Designing a nanobody against primosomal replication protein N

The target was primosomal replication protein N from Betaproteobacteria, possibly a single domain of it: MDTNRLTLTGVVAELEALRYTPAGVPLVGLRIRHESQQIEAGAARRVNVEMAAVAIGEMAQRISALPSGSRISVEGFLARKSQQSYQIVLHICSLKTV

The starting binder was this nanobody: QVQLVESGGGSVQAGGSLRLSCAASGKISSFAYVGWFRQAPGKEREGVAALDPSDGSTYYADSVKGRFTVSLDNAKNTVYLQMNSLKPEDTALYYCAAARKWFLSWDAVSRYKYWGQGTQVTVSA

Modelled complex:
């Protein structure tokens, strides 16, 4: 079975309002801004990326309560925005404030 | 730097149709959303419809579903809003808007950074 797990630390750059599905499940969107220095093929590289992310259920409630600009560490999985989309979104499953 | 120019507004009797156009100076395919918003006198600006150029997804306010259609012509770098079965409550100033970043909430006004000047649509009973 293939694995799909991403861990990312960054700043909550943008946090959307909490919304609910028709079934009453909470959901929220956000963008996480990450900056680091990485070693790739023996060379140092500065990395800046802004990651679109979503959360549902209890995780959405926790994420929605974060102040904008919070520094967080998240774990989740990657999925396409839709089957026809090339855009990748991080689905957050765990959260720590740092 | 992006400029958006709307056209196609006008007056029409209830039940009629209009097609709005939004021409962009930058490539529409570079945006996460291109959409239509409207503002009636004394009301807040509200989302009408939006399109994601990357996958062709479309989004509509409940009040316009089944009557309005948003579409993209890549060759002309233009987004259209086809408005059918128009009602007096559709009377408003219609704006084209664009956002470079994808957001879950397609209709969040504050997330759109590029705006046209607006084109008036008036629907008489």
């Amino acid at each position: 079975m293939d694995t799909n797990r991403l861990t990312l630390t960054g700043v909550v750059a943008e946090l959307e309002a909490l919304r609910y599905t028709p079934a009453g499940v909470p959901l929220v969107g956000l963008r996480i801004r990450h900056e680091s220095q990485q070693i790739e093929a023996g060379a140092a590289r500065r990395v800046n990326v802004e990651m679109a992310a979503v959360a549902i259920g209890e995780m959405a409630q926790r994420i929605s309560a974060l102040p904008s600009g919070s520094r967080i560490s998240v774990e989740g999985f990657l999925a396409r925005k839709s089957q026809q989309s090339y855009q990748i979104v991080l689905h957050i499953c765990s959260l720590k404030t740092v | 730097q992006v400029q958006l120019v709307e056209s196609g507004g006008g007056s029409v009797q209830a039940g009629g149709s209009l097609r709005l156009s939004c021409a962009a100076s930058g490539k529409i395919s570079s945006f996460a959303y291109v959409g239509w918003f409207r503002q009636a006198p004394g009301k807040e600006r509200e989302g009408v419809a939006a399109l994601d150029p990357s996958d062709g997804s479309t989004y509509y306010a409940d009040s316009v579903k089944g009557r309005f259609t948003v579409s993209l012509d890549n060759a002309k770098n233009t987004v259209y809003l086809q408005m059918n079965s128009l009602k007096p409550e559709d009377t408003a100033l219609y704006y084209c808007a664009a956002a470079r970043k994808w957001f879950l909430s397609w209709d969040a006004v504050s997330r759109y950074k590029y705006w046209g000047q607006g084109t008036q649509v008036t629907v008489s009973a």

The site spanned several target strands and their adjoining loops. The binder's CDR3 lay across target Glu14, Glu16, Arg19 and Arg31 and a nonpolar patch including Leu27, Val54 and Val89, while CDR2 met the target loop around Lys81. Residues are numbered sequentially along each chain, without an antibody numbering scheme.

All structures and outcomes here were computed, and no affinity was measured. Each mutant was made from, and compared with, the best design up to that point, called the working design.

Trp102Asn, in CDR3, was strongly disfavored by the calculation. The tryptophan had packed against target Ala52, Val54, Lys81, Gln87 and Val89, with a backbone hydrogen bond to Arg31. The mutant could not be placed reliably on the target, probably because a small polar amide cannot cover the same surface as an indole ring.

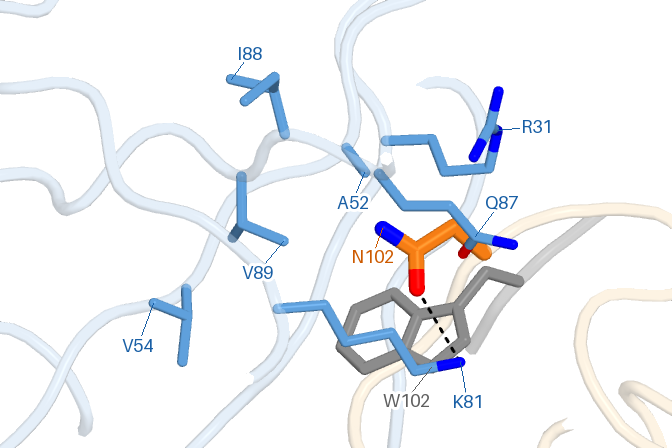
Trp102Asn near target Arg31, Val54, Lys81 and Val89, with the old side chain gray, the new one orange and target residues blue. In every panel, a dashed line is a polar contact in that particular model; only those that persist from model to model count as bonds in the text.

Ser54Asn/Ser57Arg/Lys101Arg gave a predicted loss. Both CDR2 serines had only grazed the target, whereas binder Lys101 formed salt bridges with target Glu14 and Glu50, close to the like-charged Arg31. Arginine at 57 might have been repelled by target Lys81, but the mutant's placement was uncertain and no single substitution could be blamed.

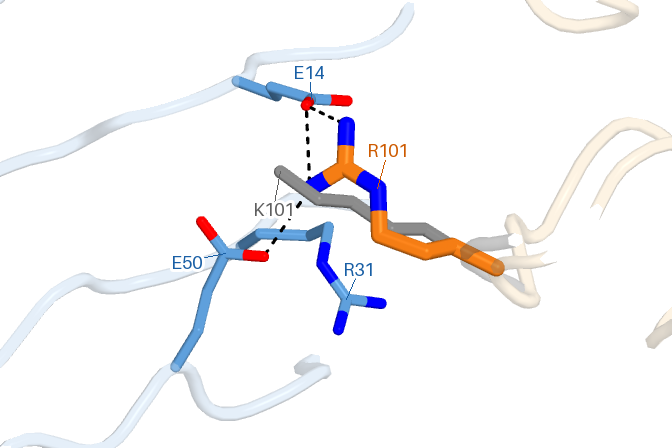
Lys101Arg with target Glu14, Arg31 and Glu50.

Phe103Tyr improved predicted binding. The phenylalanine had rested against target Glu16 alone. Tyrosine kept that contact, added packing against Glu14 and Arg31, and hydrogen-bonded to Glu14. Its hydroxyl apparently suited this charged surface better than a bare ring did. The mutant became the working design.

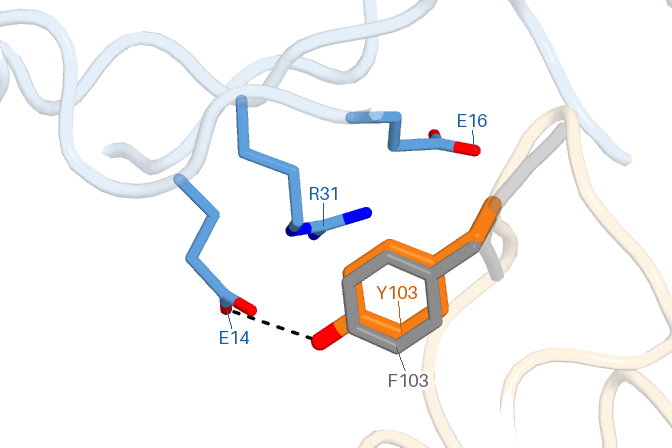
Phe103Tyr with target Glu14, Glu16 and Arg31.

Ser54Asp was favored by the calculation and was also carried forward. Where serine had made little contact, aspartate formed a salt bridge with target Lys81, hydrogen-bonded to Ser85 and packed against Gln87. Binder Trp102 lost its own contact with Gln87, but a carboxylate serving both a lysine and a hydroxyl seemed to outweigh that.

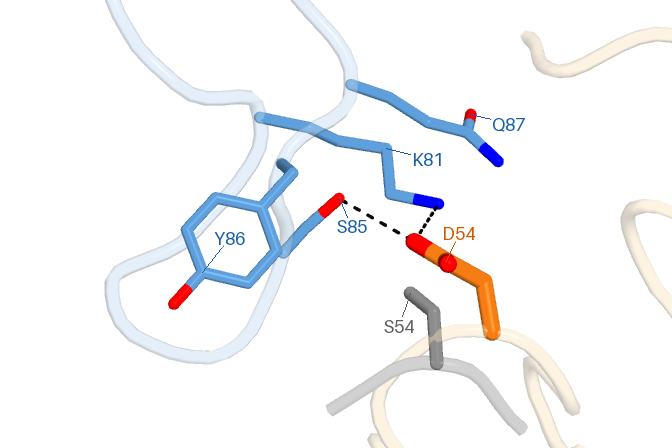
Ser54Asp with target Lys81, Ser85 and Gln87.

With Tyr103Phe, a reversion, predicted binding was reduced. The hydrogen bond to target Glu14 and the packing against Glu14 and Arg31 disappeared, leaving only the Glu16 contact. The tyrosine hydroxyl thus still mattered with Asp54 present, and it stayed.

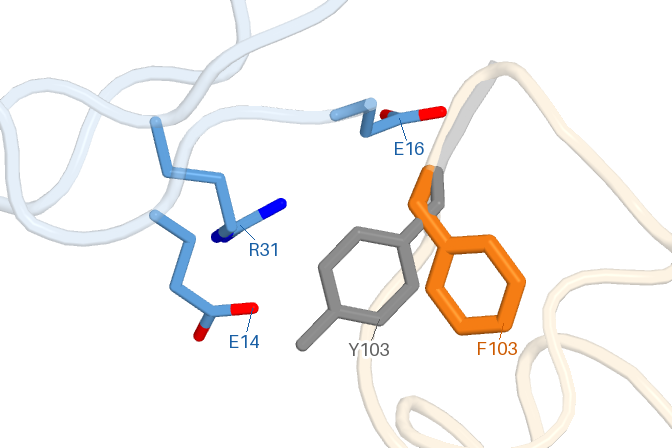
Tyr103Phe with target Glu14, Glu16 and Arg31.

Asp52Thr/Asp55Glu/Leu104Val was far inferior by the score. Threonine gave up the salt bridge from binder position 52 to target Lys81. Glutamate at 55 kept the hydrogen bond to Ser82 but left Gln84, and the shorter valine at 104 kept Leu27 and Gly29 but left Val28. Binder Asp54 and Trp102 also lost some packing. The missing charge pair was a plausible cause, though it was not isolated.

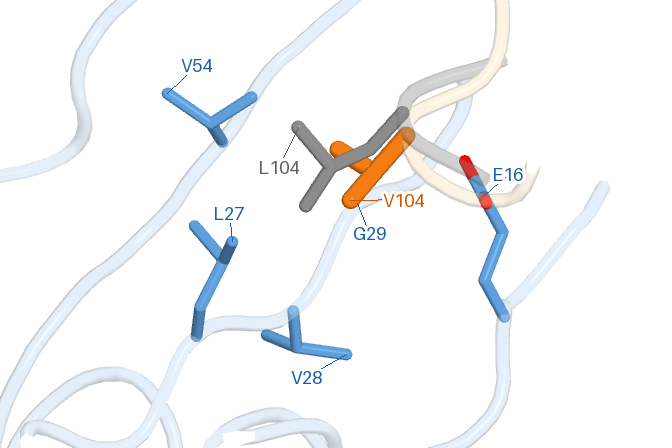
Leu104Val with target Glu16, Leu27, Val28 and Gly29.

A large predicted loss followed Asp54Asn/Trp102Val/Asp107Tyr. These substitutions removed a charge paired with target Lys81, shrank the ring that covered Val54 and Val89, and replaced an aspartate that by then only brushed Arg19. No dependable complex emerged. Earlier mutants made positions 54 and 102 the likelier causes.

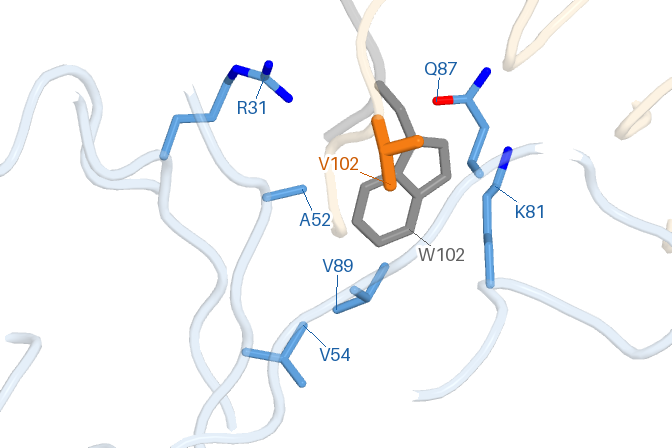
Trp102Val with target Ala52, Val54, Lys81 and Val89.

Leu104Lys/Ser105Ala/Arg111Ala was expected to reduce affinity sharply, and its binding geometry was unresolved. It put a charge where leucine had lain on target Leu27, Val28 and Gly29. It also removed the serine hydroxyl that bonded to Glu16 and Arg19, and the arginine that paired with Glu14 and bonded to the Leu15 backbone. Any of these changes could have contributed.

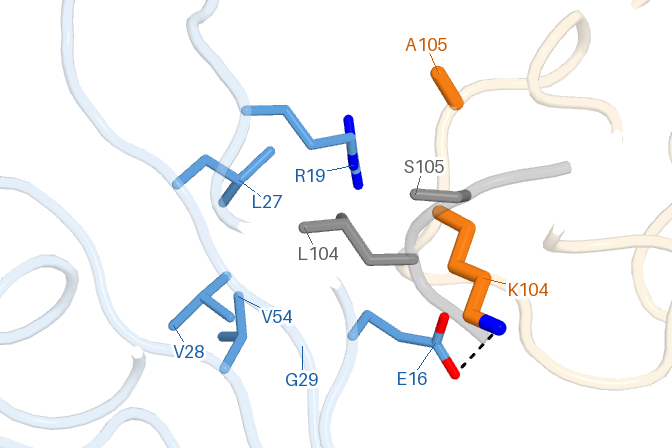
Leu104Lys/Ser105Ala with target Glu16, Arg19, Leu27 and Gly29.

Asp107Met left predicted binding essentially unchanged. The aspartate, though paired with target Arg19 in the starting model, scarcely reached it in the working design, and methionine made no lasting contact. Binder Ser105 lost its hydrogen bond to Arg19 at no evident cost, suggesting that this edge of the site was tolerant. Asp107 was retained.

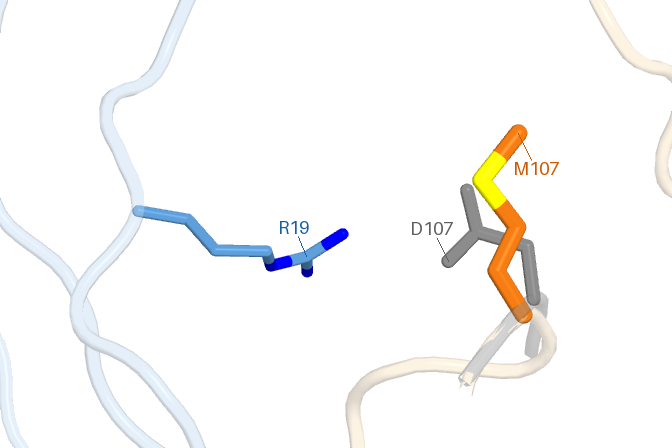
Asp107Met with target Arg19.

Leu104Tyr was disfavored by the calculation. Tyrosine kept the backbone hydrogen bond to target Glu16 and the packing on Leu27, but exchanged Val28 and Gly29 for Val54. Meanwhile binder Trp102 lost Ala52, Val54 and Val89. The larger ring seemed to compete with its neighbor for the nonpolar patch, without enough compensation in this setting.

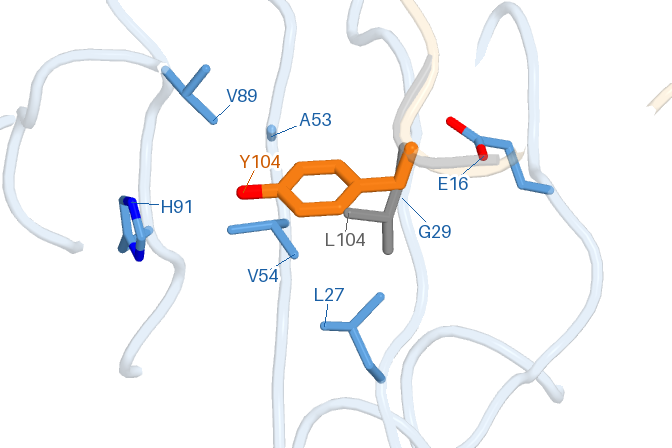
Leu104Tyr with target Glu16, Leu27, Val54 and Val89.

For Asp55Met, the predicted loss was large. The aspartate had hydrogen-bonded to target Ser82 and packed against Gln84, and the mutant found no convincing position on the target. A mostly nonpolar side chain was presumably a poor partner for this polar loop.

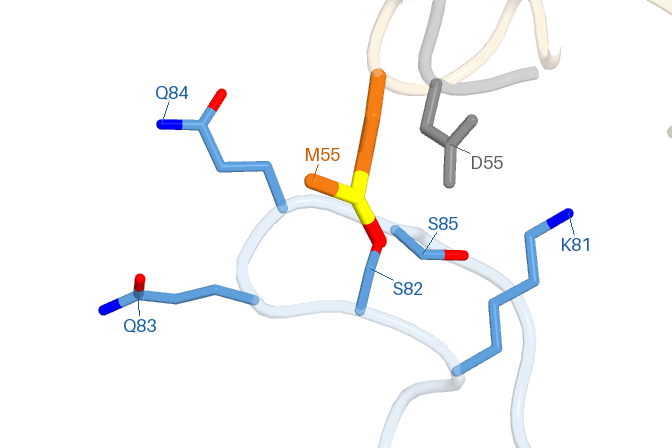
Asp55Met with target Lys81, Ser82 and Gln84.

Asp55Leu was likewise far inferior by the score, again with no trustworthy placement. Leucine is closer to aspartate in shape, but can neither accept a side-chain hydrogen bond from target Ser82 nor complement the nearby Lys81. Together, these two mutants suggested that position 55 needed polarity, perhaps negative charge.

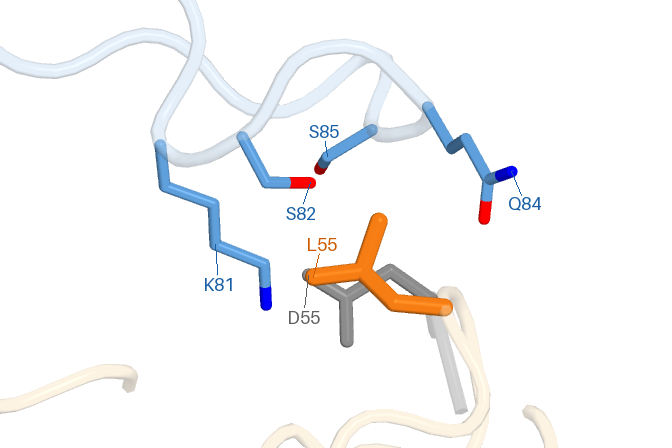
Asp55Leu with target Lys81, Ser82, Gln84 and Ser85.

Leu104Tyr/Ser105Asn/Ala108Glu produced a predicted gain and became the working design. Tyr104 again took the nonpolar patch from Trp102, but now reached target Val89 as well as Leu27 and Val54. Asn105 kept the backbone bond to Glu16 and the packing on Arg19, trading serine's side-chain bonds for one to the Ala17 backbone. Glu108 also bonded to that backbone, where alanine had made no stable contact. Since Leu104Tyr alone had been disfavored, one or both companion substitutions made the difference, perhaps by anchoring CDR3 so that the ring sat better.

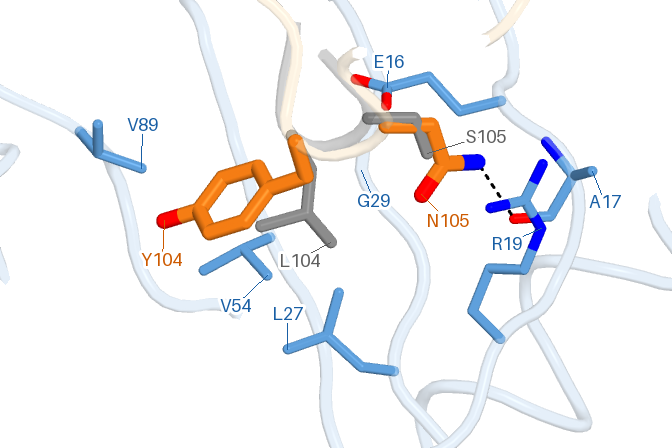
Leu104Tyr/Ser105Asn with target Glu16, Ala17, Arg19, Leu27, Val54 and Val89.

Tyr104Phe greatly reduced predicted binding and left the complex poorly defined. Only a hydroxyl had been removed. The tyrosine packed against target Leu27, Val54 and Val89, and its hydrogen bond to Glu16 came from the backbone, so the modelled contacts did not explain the size of this loss.

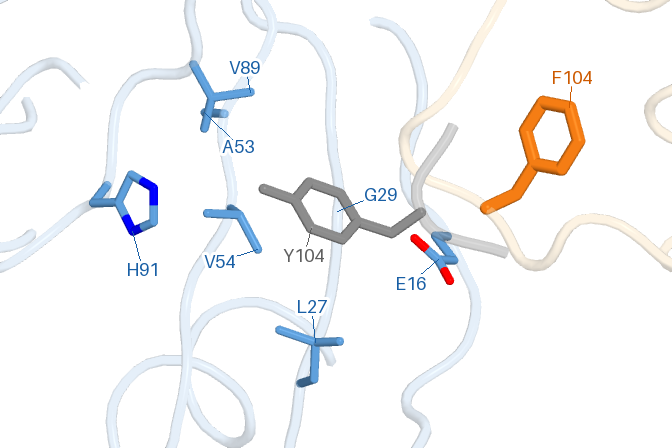
Tyr104Phe with target Leu27, Val54, Val89 and His91.

The calculation heavily disfavored Lys101Arg/Tyr103Phe/Glu108Ala. Arginine preserved the salt bridges to target Glu14 and Glu50 but brought its charge close to Arg31. Phe103 lost the hydrogen bond to Glu14, Ala108 lost the one to Ala17, and binder Tyr104 slipped off Val89. Tyr103Phe had been disfavored on its own before, but the share of each substitution here was unknown.

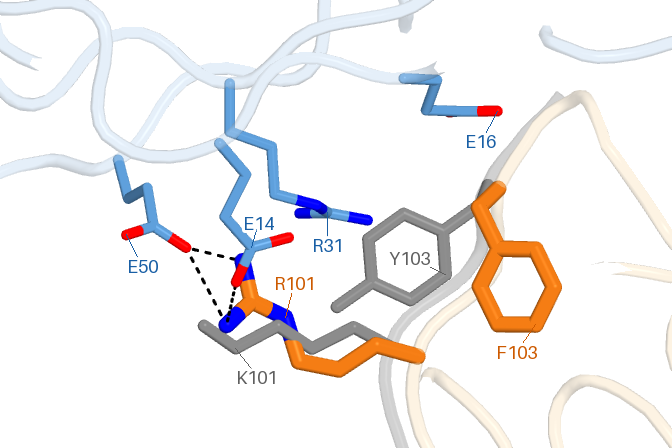
Lys101Arg/Tyr103Phe with target Glu14, Glu16, Arg31 and Glu50.

Asp54Glu/Asn105Val/Asp107Leu gave a large predicted loss, with no reliable model of the complex. Glutamate lengthened a side chain that had fitted among target Lys81, Ser85 and Gln87. Valine removed the amide near Ala17, and leucine removed a salt bridge to Arg19 that had reappeared in the working design. Their effects could not be separated.

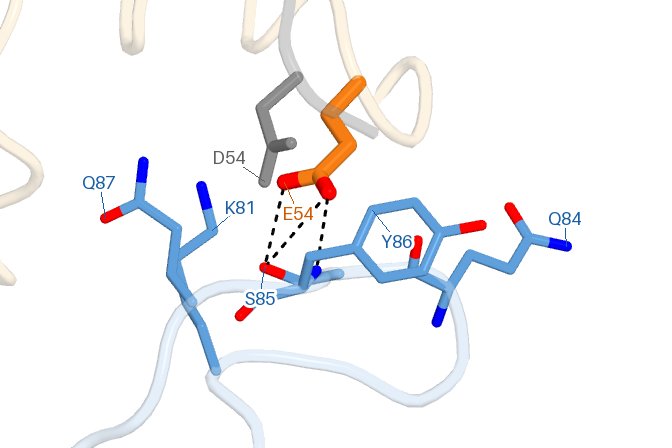
Asp54Glu with target Lys81, Ser85 and Gln87.

The best design overall carried Ser54Asp/Phe103Tyr/Leu104Tyr/Ser105Asn/Ala108Glu. It was far superior to the start by the score, and its interface was predicted with confidence.

Its sequence was: QVQLVESGGGSVQAGGSLRLSCAASGKISSFAYVGWFRQAPGKEREGVAALDPDDGSTYYADSVKGRFTVSLDNAKNTVYLQMNSLKPEDTALYYCAAARKWYYNWDEVSRYKYWGQGTQVTVSA

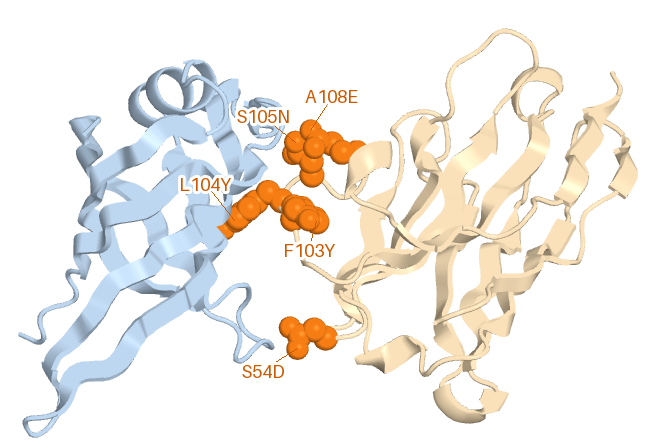
The whole final complex, with the target pale blue, the binder pale orange and side chains that differ from the start as orange spheres.

In CDR2, the predictions favored short acidic side chains: binder Asp52 and Asp54 paired with target Lys81, and Asp55 bonded to Ser82. In CDR3, they favored a large aromatic at 102 and a tyrosine at 103 able to hydrogen-bond to target Glu14. Binder Lys101 and Arg111 supplied positive charge to Glu14, with Lys101 also reaching Glu50, although neither was tested alone. Tyrosine at 104 was favored on the Leu27, Val54 and Val89 patch only in company with Asn105 and Glu108, whose polar groups met the target's Ala17 backbone. Position 107 appeared more forgiving. By these predictions, a designer should avoid nonpolar residues at 55, a small side chain at 102, and removal of the hydroxyl from either CDR3 tyrosine at 103 or 104.